The starting design is a nanobody (VHH) against an RNA-binding S4 domain-containing protein from Bacillota. Its CDR1 and CDR2 settle around a largely hydrophobic patch, while CDR3 reaches along the neighbouring strands. Every structure and outcome here is computed, and none has been measured.

Target, possibly a single domain of the protein: MEKITISTPYIKLDQLLKWSGIVTDGSDAKILIQEGFVLVDDVQELRRGRKCYPDMVVTVKTPQDLKQLIVAKE

Starting nanobody: QVQLQESGGGLVQAGGSLRLSCAVSGSVSSFNWLDWYRQAPGKQRELVASLSSLGSAFYADSVKGRFTITRDNAKNTVYLQMNSLKPEDTAVYYCHAISSRRGGRNRFDVYWGQGTQVTVSS

Numbering is sequential along each chain rather than following an antibody scheme. Binder W33 lies against target F37, L39, T59, K61 and L66 and hydrogen bonds to the target's G36 backbone. Binder D35 forms a salt bridge with target K61, and binder S52 hydrogen bonds to the target's E35 backbone. All substitutions are in the binder, and the starting design is the first running best.

## Variant 1: position 53

With S53->T in CDR2, predicted affinity decreases sharply. Serine hydrogen bonds to target Q44, whereas the variant has no reliable pose. Threonine keeps the hydroxyl, so its branching near the backbone may be the difficulty.

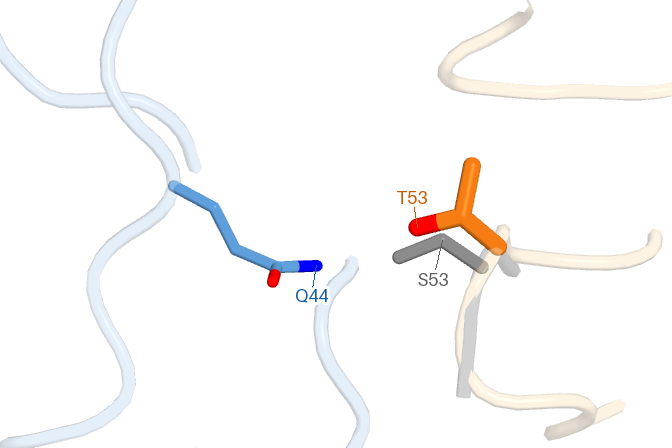
S53->T beside target Q44, with the old side chain gray, the new one orange and target residues blue. Here and below, any dashes link polar atoms that lie close in one sampled model; the text follows the consensus of the predictions, so the two can differ.

## Variant 2: positions 33 and 53

W33->F/S53->N is expected to be a weaker binder. Asparagine preserves the hydrogen bond to target Q44. Phenylalanine, lacking the indole NH, loses the bond to target G36, along with packing against target L39 and T59. That makes position 33 the likelier cause, though it is not isolated.

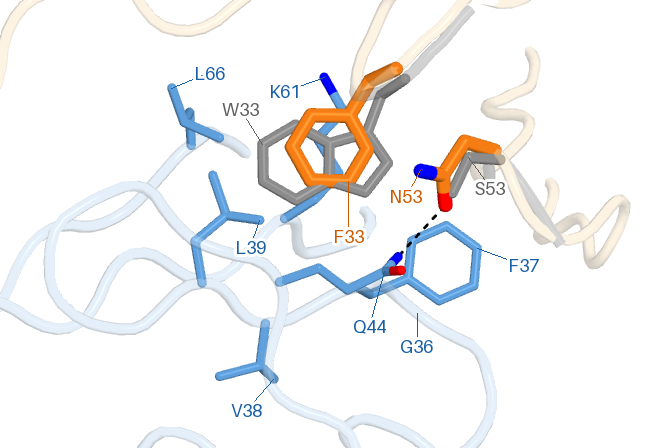
W33->F/S53->N with target G36, F37, L39, Q44 and K61.

## Variant 3: positions 51 and 54

L51->Y/L54->D, both in CDR2, brings a large decrease in predicted affinity. Binder L51 only grazes target F37, while binder L54 rests against target E35 and L46. No dependable pose emerges, but aspartate beside that glutamate could be repelled, and tyrosine could crowd the loop.

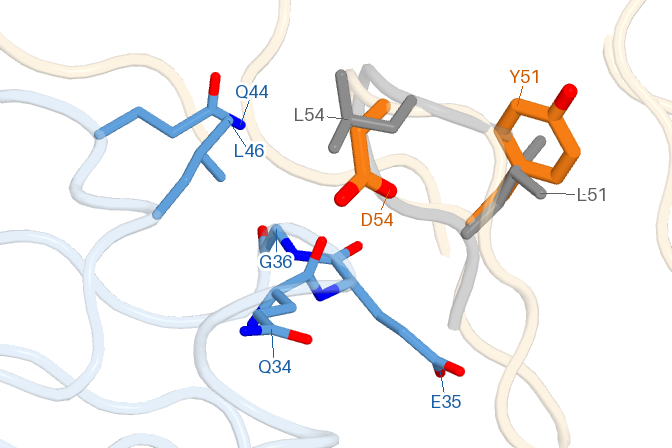
L51->Y/L54->D laid onto the earlier pose, near target E35, G36 and L46.

## Variant 4: positions 50 and 53

For S50->L/S53->Q, predicted affinity decreases. Leucine presses against target F37 and K61, which serine hardly reaches, but glutamine fails to keep the bond to target Q44. Binder F58 also loses contact with target F37, so the added bulk may displace existing packing.

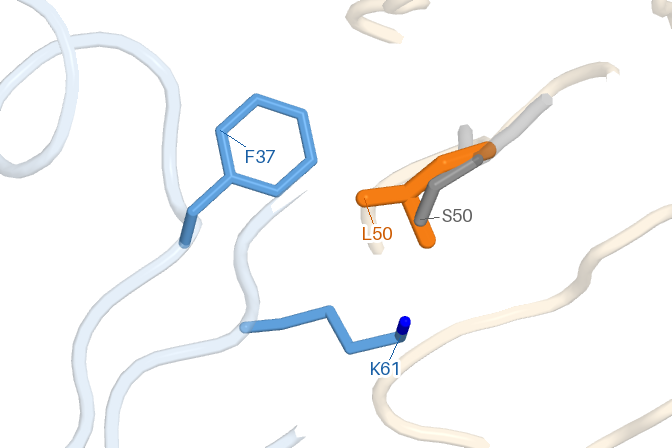
S50->L with target F37 and K61.

## Variant 5: position 56

S56->G in CDR2 is expected to be a stronger binder and becomes the running best. Glycine gives up most of serine's contact with target E35 and F37. Elsewhere, binder I98 meets target K61 and the binder's N106 backbone bonds to target Q68, while some other contacts disappear. Glycine's flexibility may let the nanobody seat better.

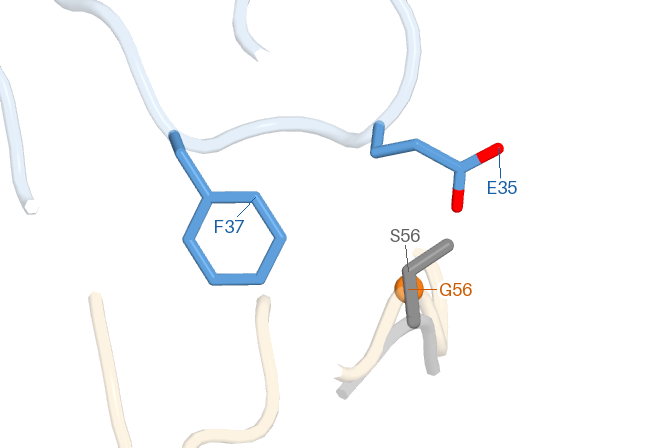
S56->G with target E35 and F37.

## Variant 6: positions 50 and 57

S50->K/A57->P makes predicted affinity decrease steeply. Both original CDR2 residues merely brush the target, and the variant cannot be placed with confidence. Lysine would bring positive charge near target K61, while proline could distort the backbone.

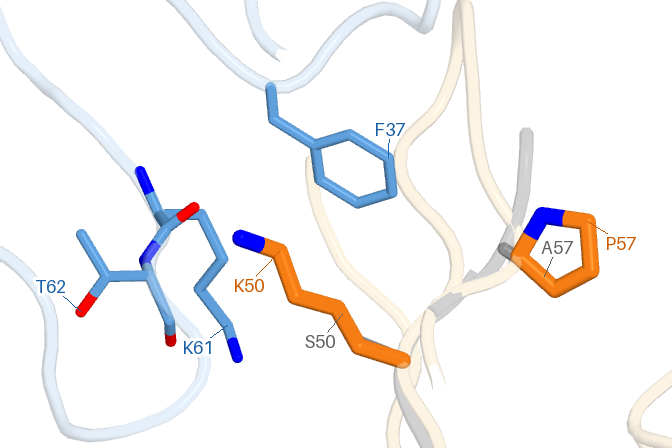
S50->K/A57->P laid onto the earlier pose, near target F37, K61 and T62.

## Variant 7: positions 35 and 54

D35->N/L54->M should be a much weaker binder, according to the prediction. Neutral asparagine loses CDR1's salt bridge to target K61, and binder I98 comes away from target K61 and L66. Position 54 trades target Q44 and L46 for packing and a backbone hydrogen bond with target E35. The missing charge is a plausible cause, though the substitutions are not separated.

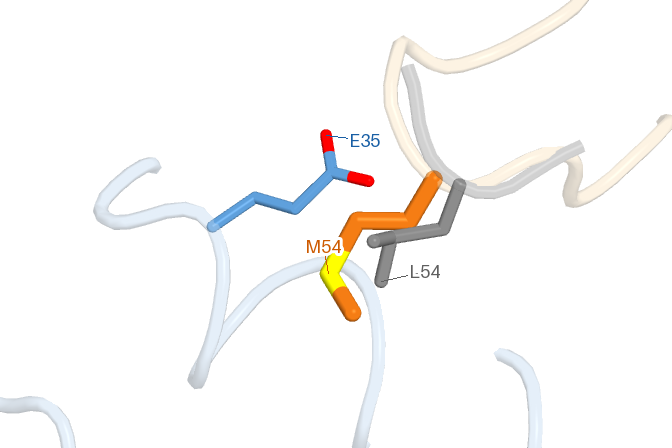
L54->M beside target E35, with the old binder laid onto the new pose.

## Variant 8: positions 58 and 108

F58->L/F108->L leaves predicted affinity about the same, so the running best stays. In CDR2, binder L58 keeps target F37, K61 and T62 and exchanges target P63 for L32. In CDR3, binder L108 leaves target L39, T59 and L66 for D42. Neither ring seems essential, perhaps because hydrogen bonds gained by binder Y37 and S100 compensate.

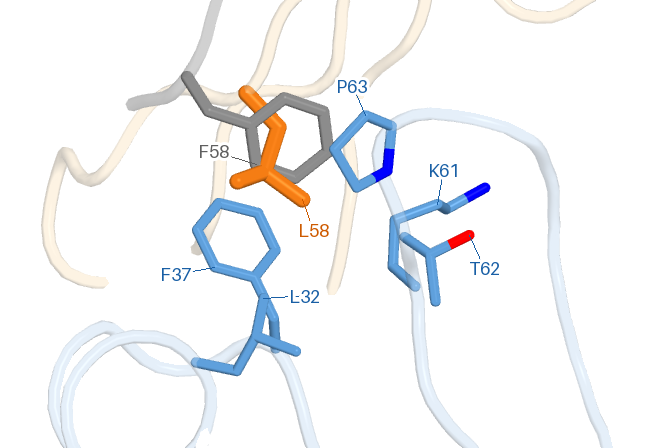
F58->L with target L32, F37, K61, T62 and P63.

## Variant 9: positions 33 and 58

With W33->V/F58->L, the design is expected to bind far more weakly. Valine retains only target K61 from tryptophan's broad footprint, while leucine still covers target F37, T62 and P63. Since the previous variant tolerates F58->L, losing the indole is the probable cause.

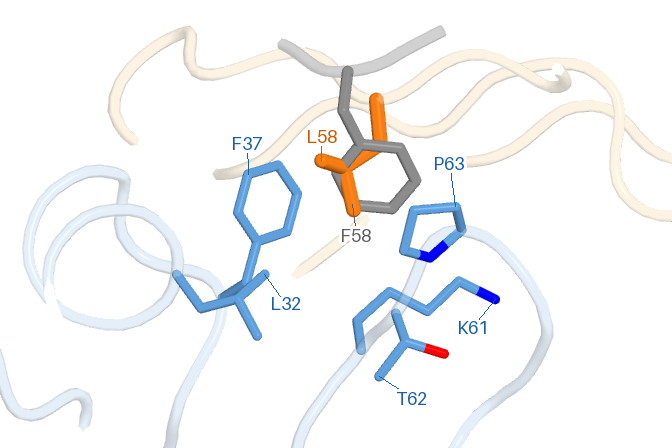
F58->L among target F37, K61, T62 and P63.

## Variant 10: positions 52 and 106

S52->E/N106->Q decreases predicted affinity greatly, leaving no trustworthy pose. Binder S52 sits snugly against target E35, G36 and F37, where a longer, acidic side chain probably fits badly. Lengthening N106 in CDR3 might also disturb its backbone bonds to target D42 and Q68.

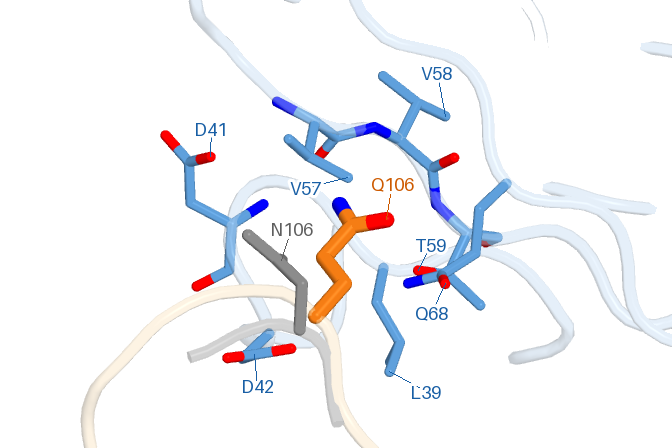
N106->Q laid onto the earlier pose, near target D42, V57 and Q68.

## Variant 11: position 56

G56->I is expected to give a far weaker binder. Glycine lies lightly against target E35 and F37, and the isoleucine variant finds no convincing pose. A bulky, branched residue may deny the loop the shape that glycine allows.

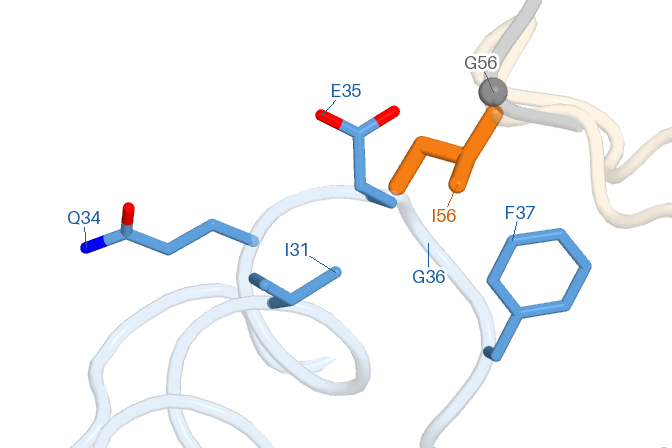
G56->I laid onto the earlier pose, near target E35 and F37.

## Variant 12: positions 54 and 100

After L54->I/S100->N, predicted affinity increases, and both join the running best. Isoleucine keeps target L46 and swaps target Q44 for E35 and G36, at the end of a helix. In CDR3, asparagine skims target L39 and D42 just as serine does. Closer packing at 54 is a reasonable explanation, but neither substitution is tested alone.

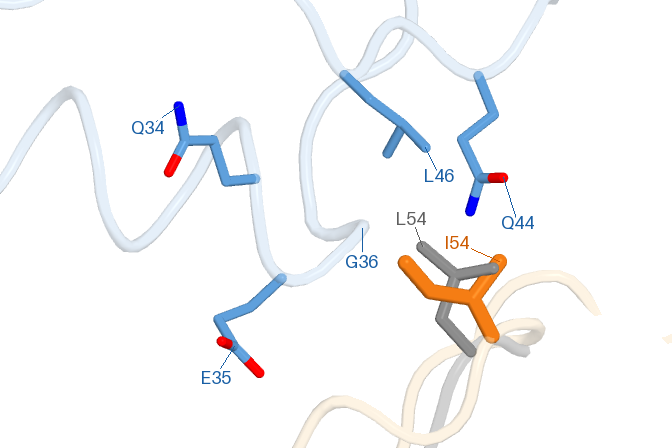
L54->I with target E35, G36, Q44 and L46.

## Variant 13: positions 50 and 105

S50->Q/R105->H is expected to bind more weakly. Glutamine adds packing against target F37 and a hydrogen bond to target K61, while histidine, like arginine, scarcely reaches target D42 from CDR3. These contacts do not explain the decrease.

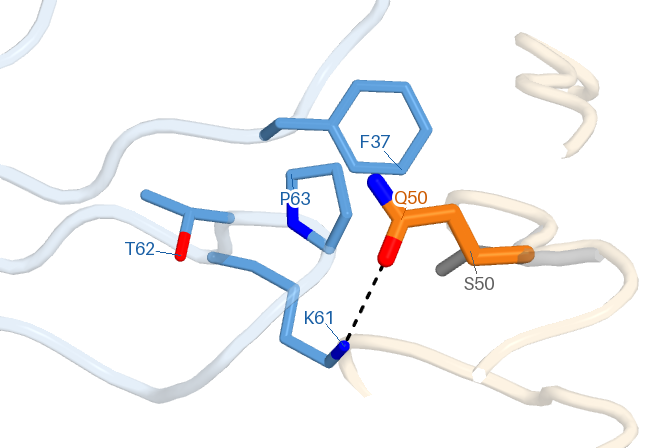
S50->Q with target F37 and K61.

## Variant 14: position 56

G56->I, now on the updated running best, again causes a large decrease in predicted affinity. This time there is a pose: isoleucine rests on target E35, but binder I54 loses target G36. Bulk here appears to unsettle the neighbouring packing.

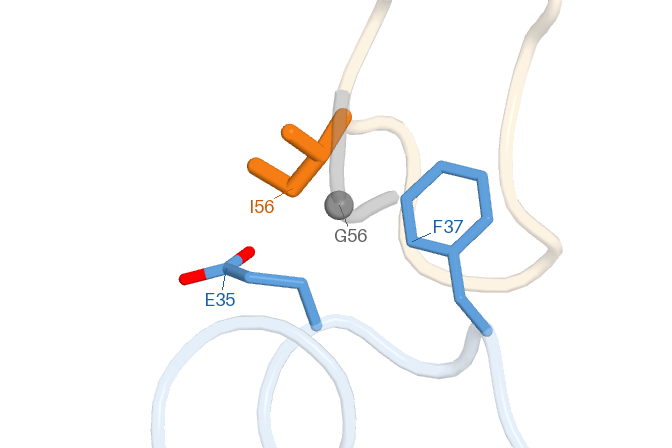
G56->I beside target E35 and F37.

## Variant 15: positions 33 and 52

Combining W33->I/S52->F yields what is expected to be a much weaker binder, with no credible pose. Both original side chains hydrogen bond to the target's backbone, at G36 and E35 respectively. Neither replacement can do so, and phenylalanine probably overfills serine's space.

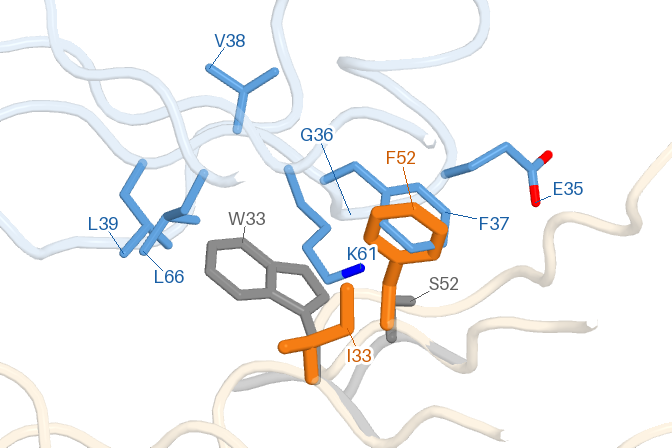
W33->I/S52->F laid onto the earlier pose, near target E35, G36, F37 and K61.

## Variant 16: positions 33 and 105

W33->I/R105->K sharply decreases predicted affinity. Isoleucine keeps target F37 and K61 but loses target L39, L66 and the G36 hydrogen bond. Lysine preserves both the charge and the marginal contact with target D42, so suspicion again falls on the missing tryptophan.

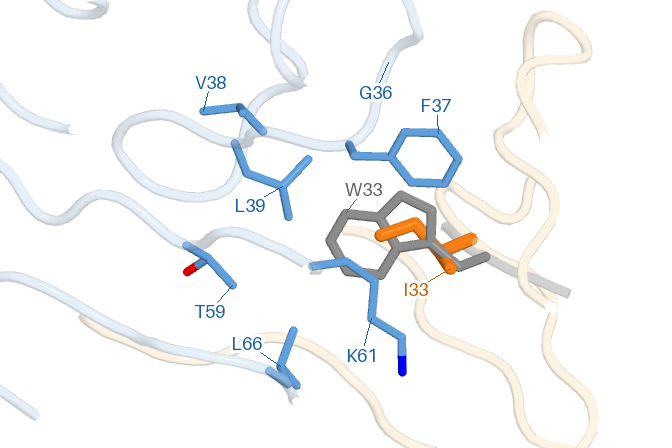
W33->I with target G36, F37, L39, K61 and L66.

## Variant 17: positions 35 and 50

For D35->L/S50->D, the decrease in predicted affinity is large and the pose is uncertain. Leucine cannot form the salt bridge with target K61. An aspartate at 50, near that same lysine, apparently cannot stand in, and may itself sit poorly beside hydrophobic target F37.

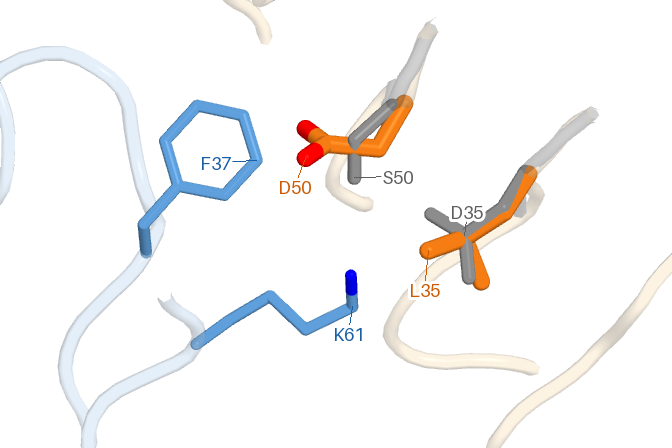
D35->L/S50->D laid onto the earlier pose, near target F37 and K61.

## Variant 18: positions 53 and 58

S53->R/F58->M increases predicted affinity and becomes the running best. Arginine gives up the hydrogen bond to target Q44, while methionine keeps phenylalanine's packing on target F37 and P63. Binder Y37, in the framework, gains a hydrogen bond to target K61, and binder S50 closes onto target F37. Flexible methionine might allow tighter seating, or arginine might suit the nearby acidic surface; their contributions are not separated.

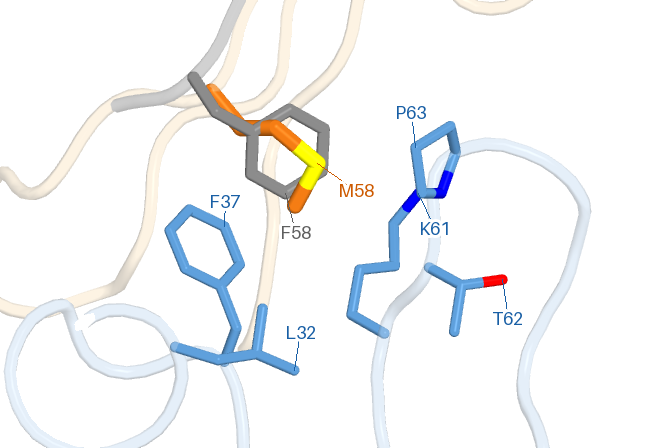
F58->M with target F37, K61 and P63.

## Variant 19: positions 98 and 107

With I98->V/R107->E in CDR3, predicted affinity is essentially unchanged, and neither is carried forward. The shorter valine loses target K61 and only grazes target L66. Position 107 remains barely in contact with target D42 despite the charge reversal, suggesting that both sites are peripheral.

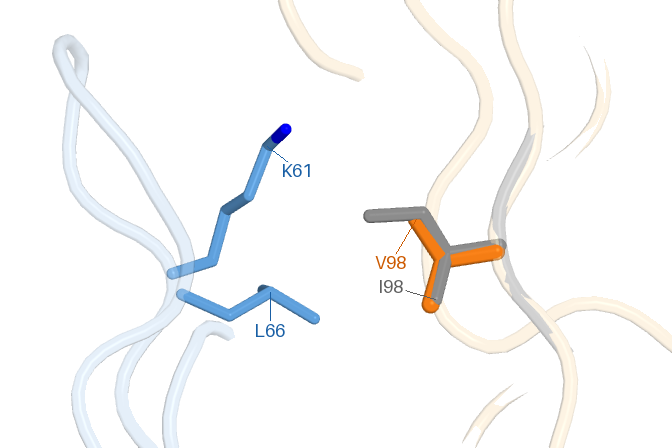
I98->V with target K61 and L66.

## The resulting design

The overall best is variant 18, carrying S53->R/L54->I/S56->G/F58->M/S100->N. It has a confidently modelled interface and is expected to be a much stronger binder than the starting design.

Final nanobody: QVQLQESGGGLVQAGGSLRLSCAVSGSVSSFNWLDWYRQAPGKQRELVASLSRIGGAMYADSVKGRFTITRDNAKNTVYLQMNSLKPEDTAVYYCHAISNRRGGRNRFDVYWGQGTQVTVSS

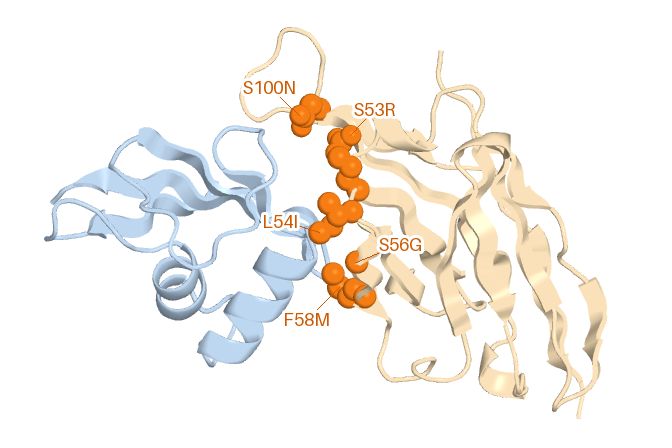
The final complex, with the target pale blue, the binder pale orange and side chains that differ from the start as orange spheres.

The predictions favor a binder anchored around target G36, F37 and K61. Binder position 33 suits tryptophan, which combines broad packing with a hydrogen bond to the target's backbone. Position 35 suits aspartate, paired with target K61, and position 52 suits a small hydrogen-bonding serine. Every variant replacing one of these fares worse, although always alongside another substitution.

In CDR2, the predictions favor glycine at 56, the clearest single-substitution gain, with hydrophobic isoleucine at 54 against target L46 and methionine at 58 against target F37 and P63. Arginine is accommodated at 53, so the bond to target Q44 seems dispensable. CDR3 appears more forgiving at 98, 107 and 108, and in the final model its N100, R105 and N106 make polar contacts around target D41 and D42.

The predictions argue against threonine at 53 and isoleucine at 56 and, less directly, against enlarging S50 or S52 or placing an acid near target E35.